# Fitting a minibinder to a ykrK family protein, swap by swap

A methionine with a long, greasy side chain sits on a loop of our target, beside a helix bearing two tyrosines. The target is a BS ykrK family protein from Limosilactobacillus, possibly just one domain of it, and the binder is a 68-residue helical miniprotein. Every structure and binding outcome here is computed, with nothing measured at the bench.

Target: MGIVERQIQPLVSAFRLPRYDELPKMGLYLDQVVKYINGYFPEAMGIKMTNTMVSSYVKHGLLNHPQHRQYDRGQLASLFLITISRQGLSLHEIQTLLHFRGGQQSVEDRYNYLCAAFELALRQAFSAGDQVEKITVPDSEEKRLLDRLAQMISCRVYLRVYLDQVQENHSS

Starting binder: MLTEEEQEQRAFQAFLDFQEQHKRLAARGGPAARRAIRRLRRQFARILRRYPGSFRHYRRAMRRAHAL

The predicted pose of the binder on its target:
């Protein structure tokens, strides 16, 4: 393993996204949503959501309007998915993904699967896993689509982190 | 007496503070940062015991800190 690969590998070893039942039970105001979601992504990954982005997602129909200026669990789950997907998909593509009802999965099951798939794909891209892990839930066309999404975003994040580390090495 | 909502808001704010401090320490790295993260995790666990209904929501944040 090369020197840059060793330098960046630890970034994802502890990376974890909250599952649906771990999301806050109470409604969150916009600034709380942004802090909460950004808090799960290491700065080096370059995944960051802003208040303006959330407002844009509501305006374009990716997300329902908050009730009493508060966002619920379903909206938090959607925002995690949108923020991750936005690293490689257009707004229109994400609209299509969010409205696709190809399987029997609940919104909760889809969200939990994406969390697991992205965590696994990151460990694989950074060579940071124990070994080849598998997600043991039943297969479906939707899950295969989410796997490809997770893998594509993981590679994008890997390249960003790798090339930023190369730049840092030259500046020190 | 704190209402259930007020208790949950306090636990959530403590979690946001924990997350921010953890990110800063993890970015710094090294043995001193790891020691500070262990202390931070203990502090956070003590706060969560005061709000037991919220404990499950923040367990994975604690495990992430442990892995570093």

The binder's first helix lies against target Met26 and the stretch from Gln32 to Glu43. Its third helix meets target Glu22, Leu23 and Lys25, and its tail reaches target Ala14. Each round changes the best design so far, which we call the parent.

## Round 1: Glu8Arg + Phe12Ser + Phe15His

The modeled complex suggests that Glu8Arg + Phe12Ser + Phe15His greatly loosens binding. In the parent, binder Phe12 nestles among target Pro24, Met26, Leu28, Gln32 and Tyr36, while binder Glu8 touches Met26 and binder Phe15 touches Tyr36. The variant has no reliable placement. Losing two greasy rings from a largely nonpolar patch is a likely cause, though the three swaps cannot be separated.

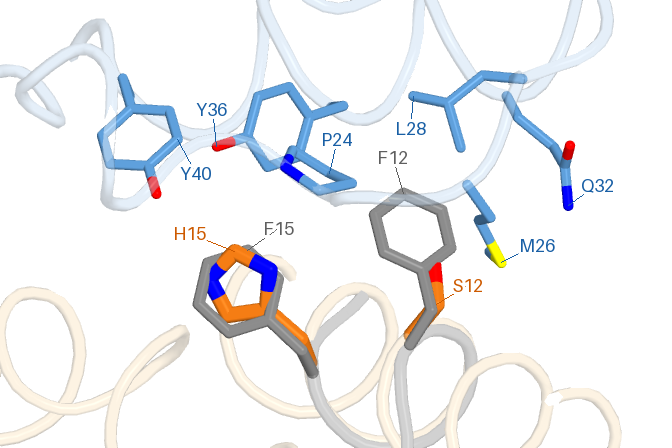
Phe12Ser and Phe15His overlaid on the parent's pose near target Met26, Leu28 and Tyr36, with old side chains gray, new ones orange and target residues blue. The close-ups each come from a single predicted structure, whose polar contacts are dashed; a bond that most other predictions lack is treated as absent in the text.

## Round 2: Arg64Leu

When you put Arg64Leu into the binder, predicted affinity holds about steady. On the third helix, the arginine only grazes target Arg16, whereas leucine rests against it. That added contact apparently buys little, and the parent stays.

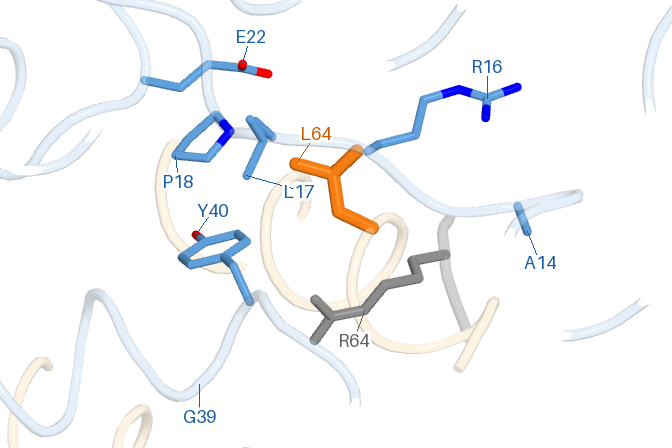
Arg64Leu near target Arg16, Leu17 and Pro18.

## Round 3: Glu8Trp + Phe15Met + Arg60Tyr

Engineered into the parent, Glu8Trp + Phe15Met + Arg60Tyr weakens predicted binding. The tryptophan reaches target Pro24 as well as Met26, but the methionine loses target Tyr36, and the tyrosine gives up a faint touch on target Glu22. The binder shifts, pulling its Gln9 and Phe12 off Met26. A big ring's local gain may not cover those losses.

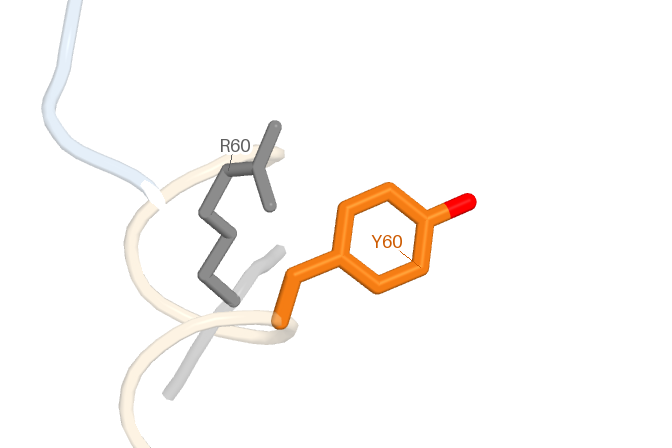
Arg60Tyr, with the parent overlaid on the new pose and no target residue near enough to draw.

## Round 4: Gln9Arg + Leu16Tyr + Gly53Lys

In the model, Gln9Arg + Leu16Tyr + Gly53Lys renders the binder far less sticky. Binder Gln9 normally touches target Met26 and hydrogen bonds to Gln32, binder Leu16 leans on target Lys35 and Tyr36, and binder Gly53 has no lasting partner. Larger side chains may crowd the first helix's contact face, but without a trustworthy pose that is a guess.

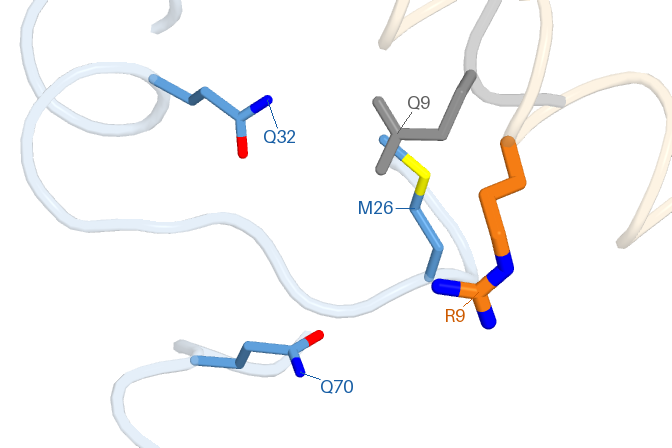
Gln9Arg near target Met26, Gln32 and Gln70.

## Round 5: Gln19Gly

The binder is altered by Gln19Gly, and its predicted grip loosens. The glutamine lies against target Gly39 and Tyr40, and glycine has no side chain to fill in. Binder Phe12 also loses target Gln32, which now bonds to binder Gln13. Both the lost packing and glycine's tendency to destabilize helices could contribute.

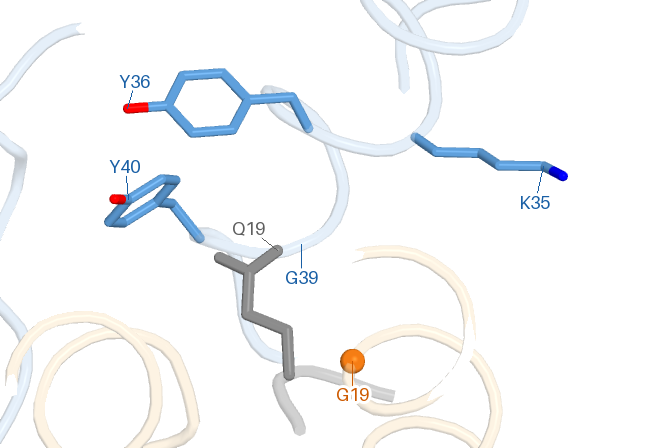
Gln19Gly beside target Tyr36, Gly39 and Tyr40.

## Round 6: Arg10Leu + Lys23Arg + Ala61Leu

The modeled complex suggests that Arg10Leu + Lys23Arg + Ala61Leu loosens binding. Binder position 10 stays out of contact, and Leu61 newly meets target Pro18 and Glu22. Binder Lys23 hydrogen bonds to the backbone of target Asn38 and Phe41 and forms a salt bridge with Glu43. Of those links, arginine keeps only the one to Phe41, hinting that shape matters here alongside charge.

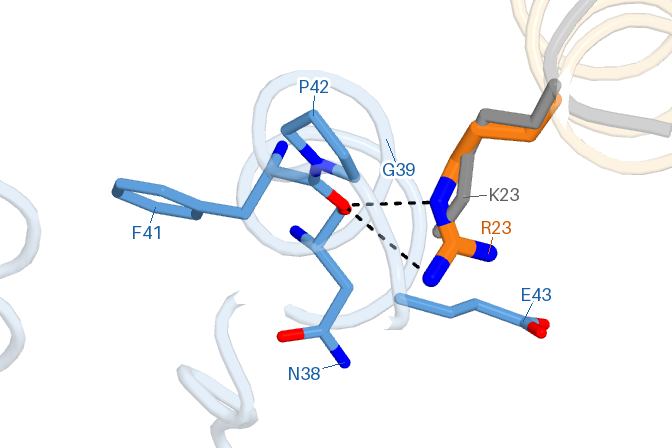
Lys23Arg near target Asn38, Phe41 and Glu43.

## Round 7: Glu8Ala + Phe12Asn + Lys23Arg

With Glu8Ala + Phe12Asn + Lys23Arg in the binder, predicted affinity falls. Alanine still touches target Met26, but the small, polar asparagine keeps only target Leu28 from the phenylalanine's broad patch. Arginine rests on target Gly39 with none of lysine's polar links, and binder Gln9 loses its partners too. Any of these losses could matter.

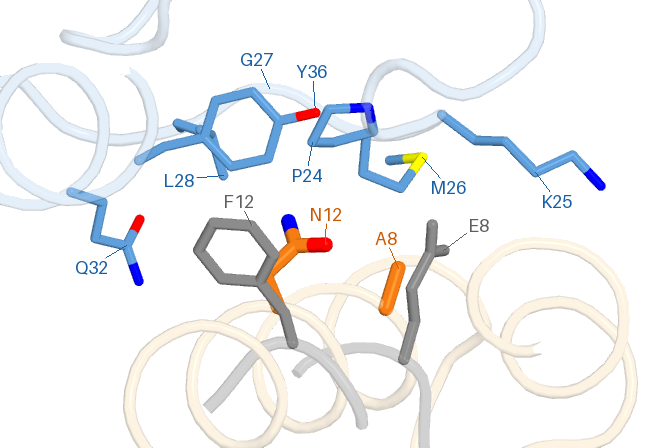
Phe12Asn and Glu8Ala near target Met26, Leu28 and Tyr36.

## Round 8: Phe12Trp

Built into the parent, Phe12Trp weakens computed binding. Tryptophan retains target Pro24, Met26, Leu28 and Tyr36 but misses Gln32. Farther away, binder Gln19 leaves target Tyr40 and binder Leu68 leaves target Ala14. This lone swap suggests that being aromatic is not enough, and that phenylalanine's size fits the spot better.

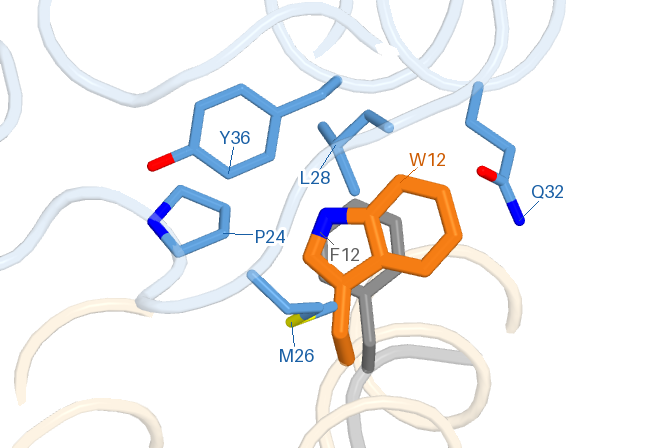
Phe12Trp among target Pro24, Met26, Leu28, Gln32 and Tyr36.

## Round 9: Gln9Met + Phe15Ser + Arg60His

Gln9Met + Phe15Ser + Arg60His leaves the binder less sticky in the prediction. Methionine keeps target Met26 but drops the hydrogen bond to Gln32, and serine loses target Tyr36. Histidine gains a hydrogen bond to target Glu22, yet the binder moves and sheds packing along its first helix. As in round 3, a shifted pose accompanies the loss of binder Phe15, which may help seat that helix.

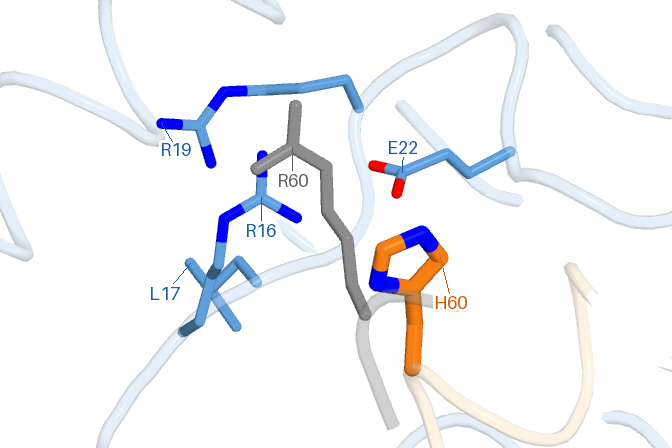
Arg60His near target Arg16, Arg19 and Glu22.

## Round 10: His57Lys

The binder takes on His57Lys, and its modeled grip is roughly unchanged. The histidine touches target Glu22, Leu23 and Lys25 and bonds to the Leu23 backbone, while lysine finds no lasting partner. The contacts don't explain why losing these costs so little. The parent stays.

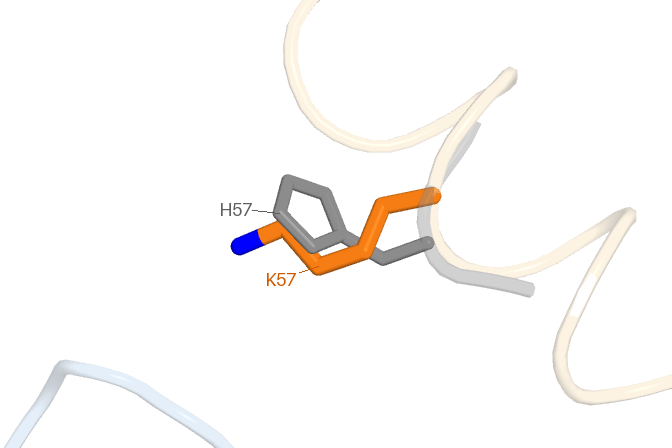
His57Lys, with the parent overlaid on the new pose and no target residue close enough to show.

## Round 11: Ala65Phe

The modeled complex suggests that Ala65Phe greatly tightens binding. In the binder's tail, alanine makes no regular contact, whereas phenylalanine reaches target Tyr40. Binder Gln19 trades its packing on Tyr40 for a hydrogen bond to the target's Tyr36 backbone, and binder Arg64 meets target Arg19. Covering the tyrosine with another ring plausibly anchors the tail. This design becomes the parent.

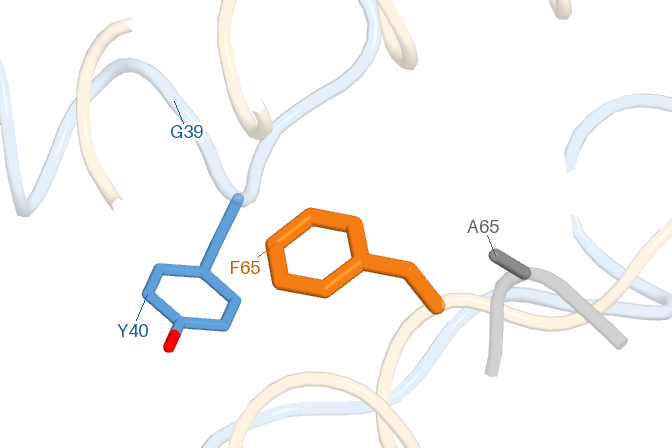
Ala65Phe beside target Gly39 and Tyr40, with the previous parent overlaid on the new pose.

## Round 12: His66Phe

When you put His66Phe into the new parent, predicted affinity drops. The histidine brushes target Ala14 and Arg16, but phenylalanine settles on nothing, although binder Ala67 picks up Ala14. A greasy ring seems useful only where it has a surface to cover.

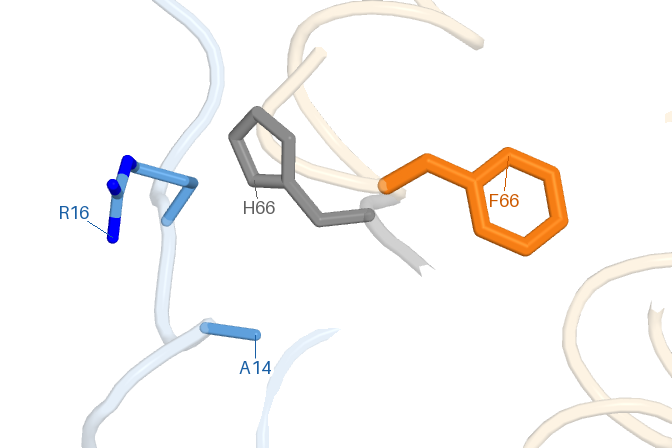
His66Phe near target Ala14 and Arg16.

## Round 13: His57Phe + Met62Ala + His66Arg

Engineered into the parent, His57Phe + Met62Ala + His66Arg tightens predicted binding. Phenylalanine gives up histidine's backbone hydrogen bonds and spreads across target Glu22, Leu23, Pro24 and Lys25. Binder position 62 remains out of contact, and Arg66 just skims target Ala14. The broader packing is an appealing explanation, but no round tests it alone. All three swaps carry forward.

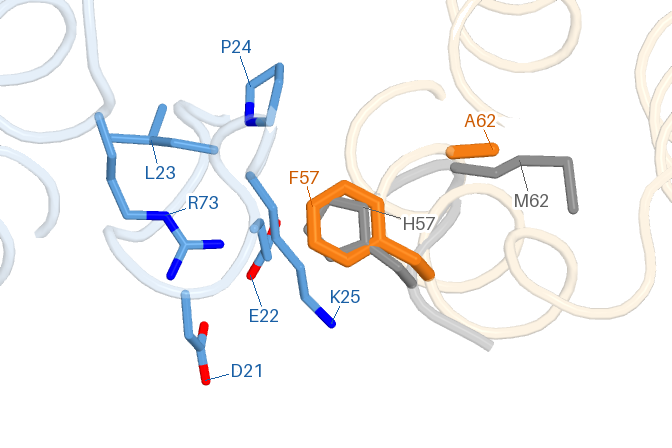
His57Phe and Met62Ala, with target Glu22, Leu23, Pro24 and Lys25.

## Round 14: Leu16His + Phe65Leu + Leu68Met

In the model, Leu16His + Phe65Leu + Leu68Met makes the binder much less sticky. The original side chains rest on target Lys35 and Tyr36, on Tyr40, and on Ala14, respectively, and the variant finds no dependable pose. Disturbing the packing on both target tyrosines at once may be too much, though no single swap can be blamed.

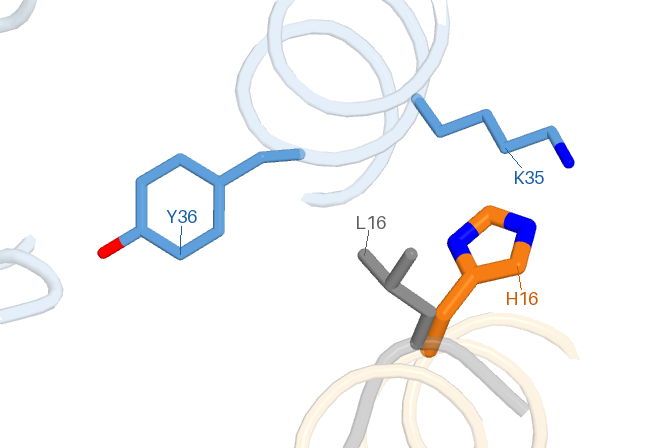
Leu16His beside target Lys35 and Tyr36.

## Round 15: Lys23Tyr

The binder is changed by Lys23Tyr, and its computed grip slackens. Tyrosine lies against target Gly39, Tyr40 and Pro42 and bonds to the Tyr40 backbone. Gone are lysine's bonds to target Asn38 and Phe41 and its salt bridge with Glu43. Together with the arginine variants, this suggests the site suits a slim, positively charged tip.

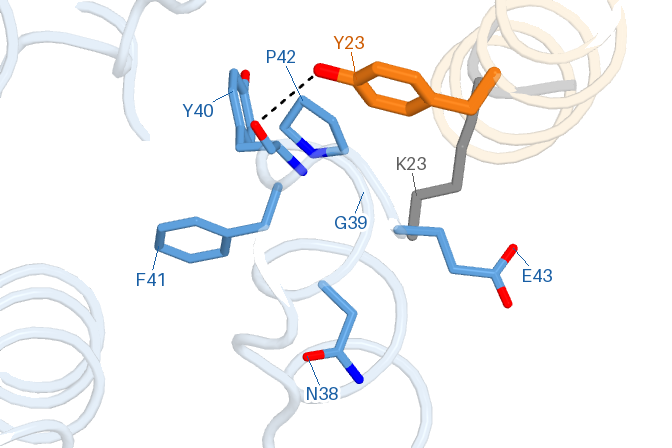
Lys23Tyr among target Asn38, Tyr40, Phe41, Pro42 and Glu43.

## Round 16: Glu8Asp + Phe12Trp + Gln19Met

The modeled complex suggests that Glu8Asp + Phe12Trp + Gln19Met sharply loosens binding. The shorter aspartate hardly reaches target Met26, and tryptophan again misses target Gln32. Methionine touches both target tyrosines but cannot keep glutamine's backbone hydrogen bond. Binder Gln9 also loses its bond to Gln32, so several setbacks probably add up.

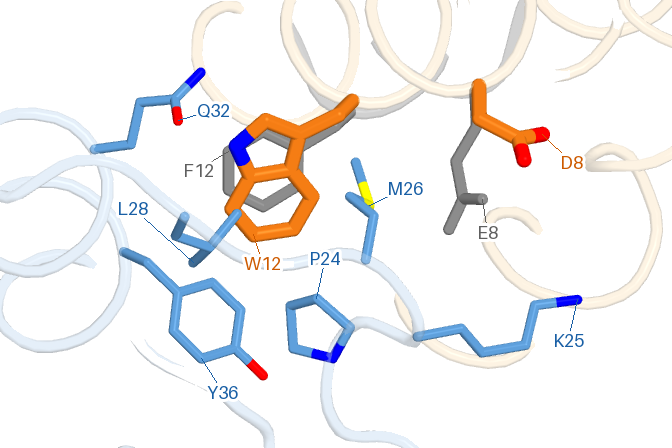
Phe12Trp and Glu8Asp near target Pro24, Met26, Gln32 and Tyr36.

## What this target wants

The best design comes from round 13 and carries His57Phe + Met62Ala + Ala65Phe + His66Arg. It is predicted to bind far better than the starting binder, with a confidently modeled interface.

Final binder: MLTEEEQEQRAFQAFLDFQEQHKRLAARGGPAARRAIRRLRRQFARILRRYPGSFRFYRRAARRFRAL

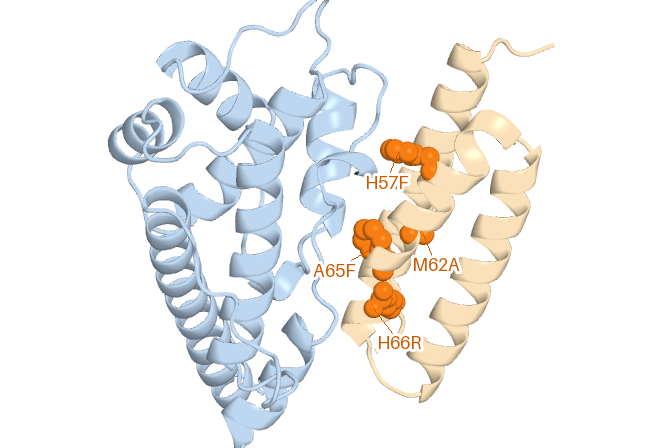
The whole final complex, with the target pale blue, the binder pale orange and side chains that differ from the start as orange spheres.

The predictions favor a nonpolar core on the binder's first helix: Phe12 in the patch around target Met26, Leu28 and Tyr36, with Phe15 and Leu16 also against Tyr36. Around it they favor polar side chains with specific partners, namely binder Gln9 for target Gln32, Gln19 for the target's Tyr36 backbone, and Lys23 for target Glu43 and the nearby backbone.

At the binder's other end, the clearest predicted gain comes from Phe65 covering target Tyr40. Binder Phe57 along the target's Glu22 to Lys25 stretch is also favored, though only as part of a group of swaps.

The predictions argue against enlarging binder Phe12 or making it small and polar, stripping the side chain from position 19, replacing Lys23 with tyrosine or probably arginine, and adding a greasy ring where it has no partner, as at position 66.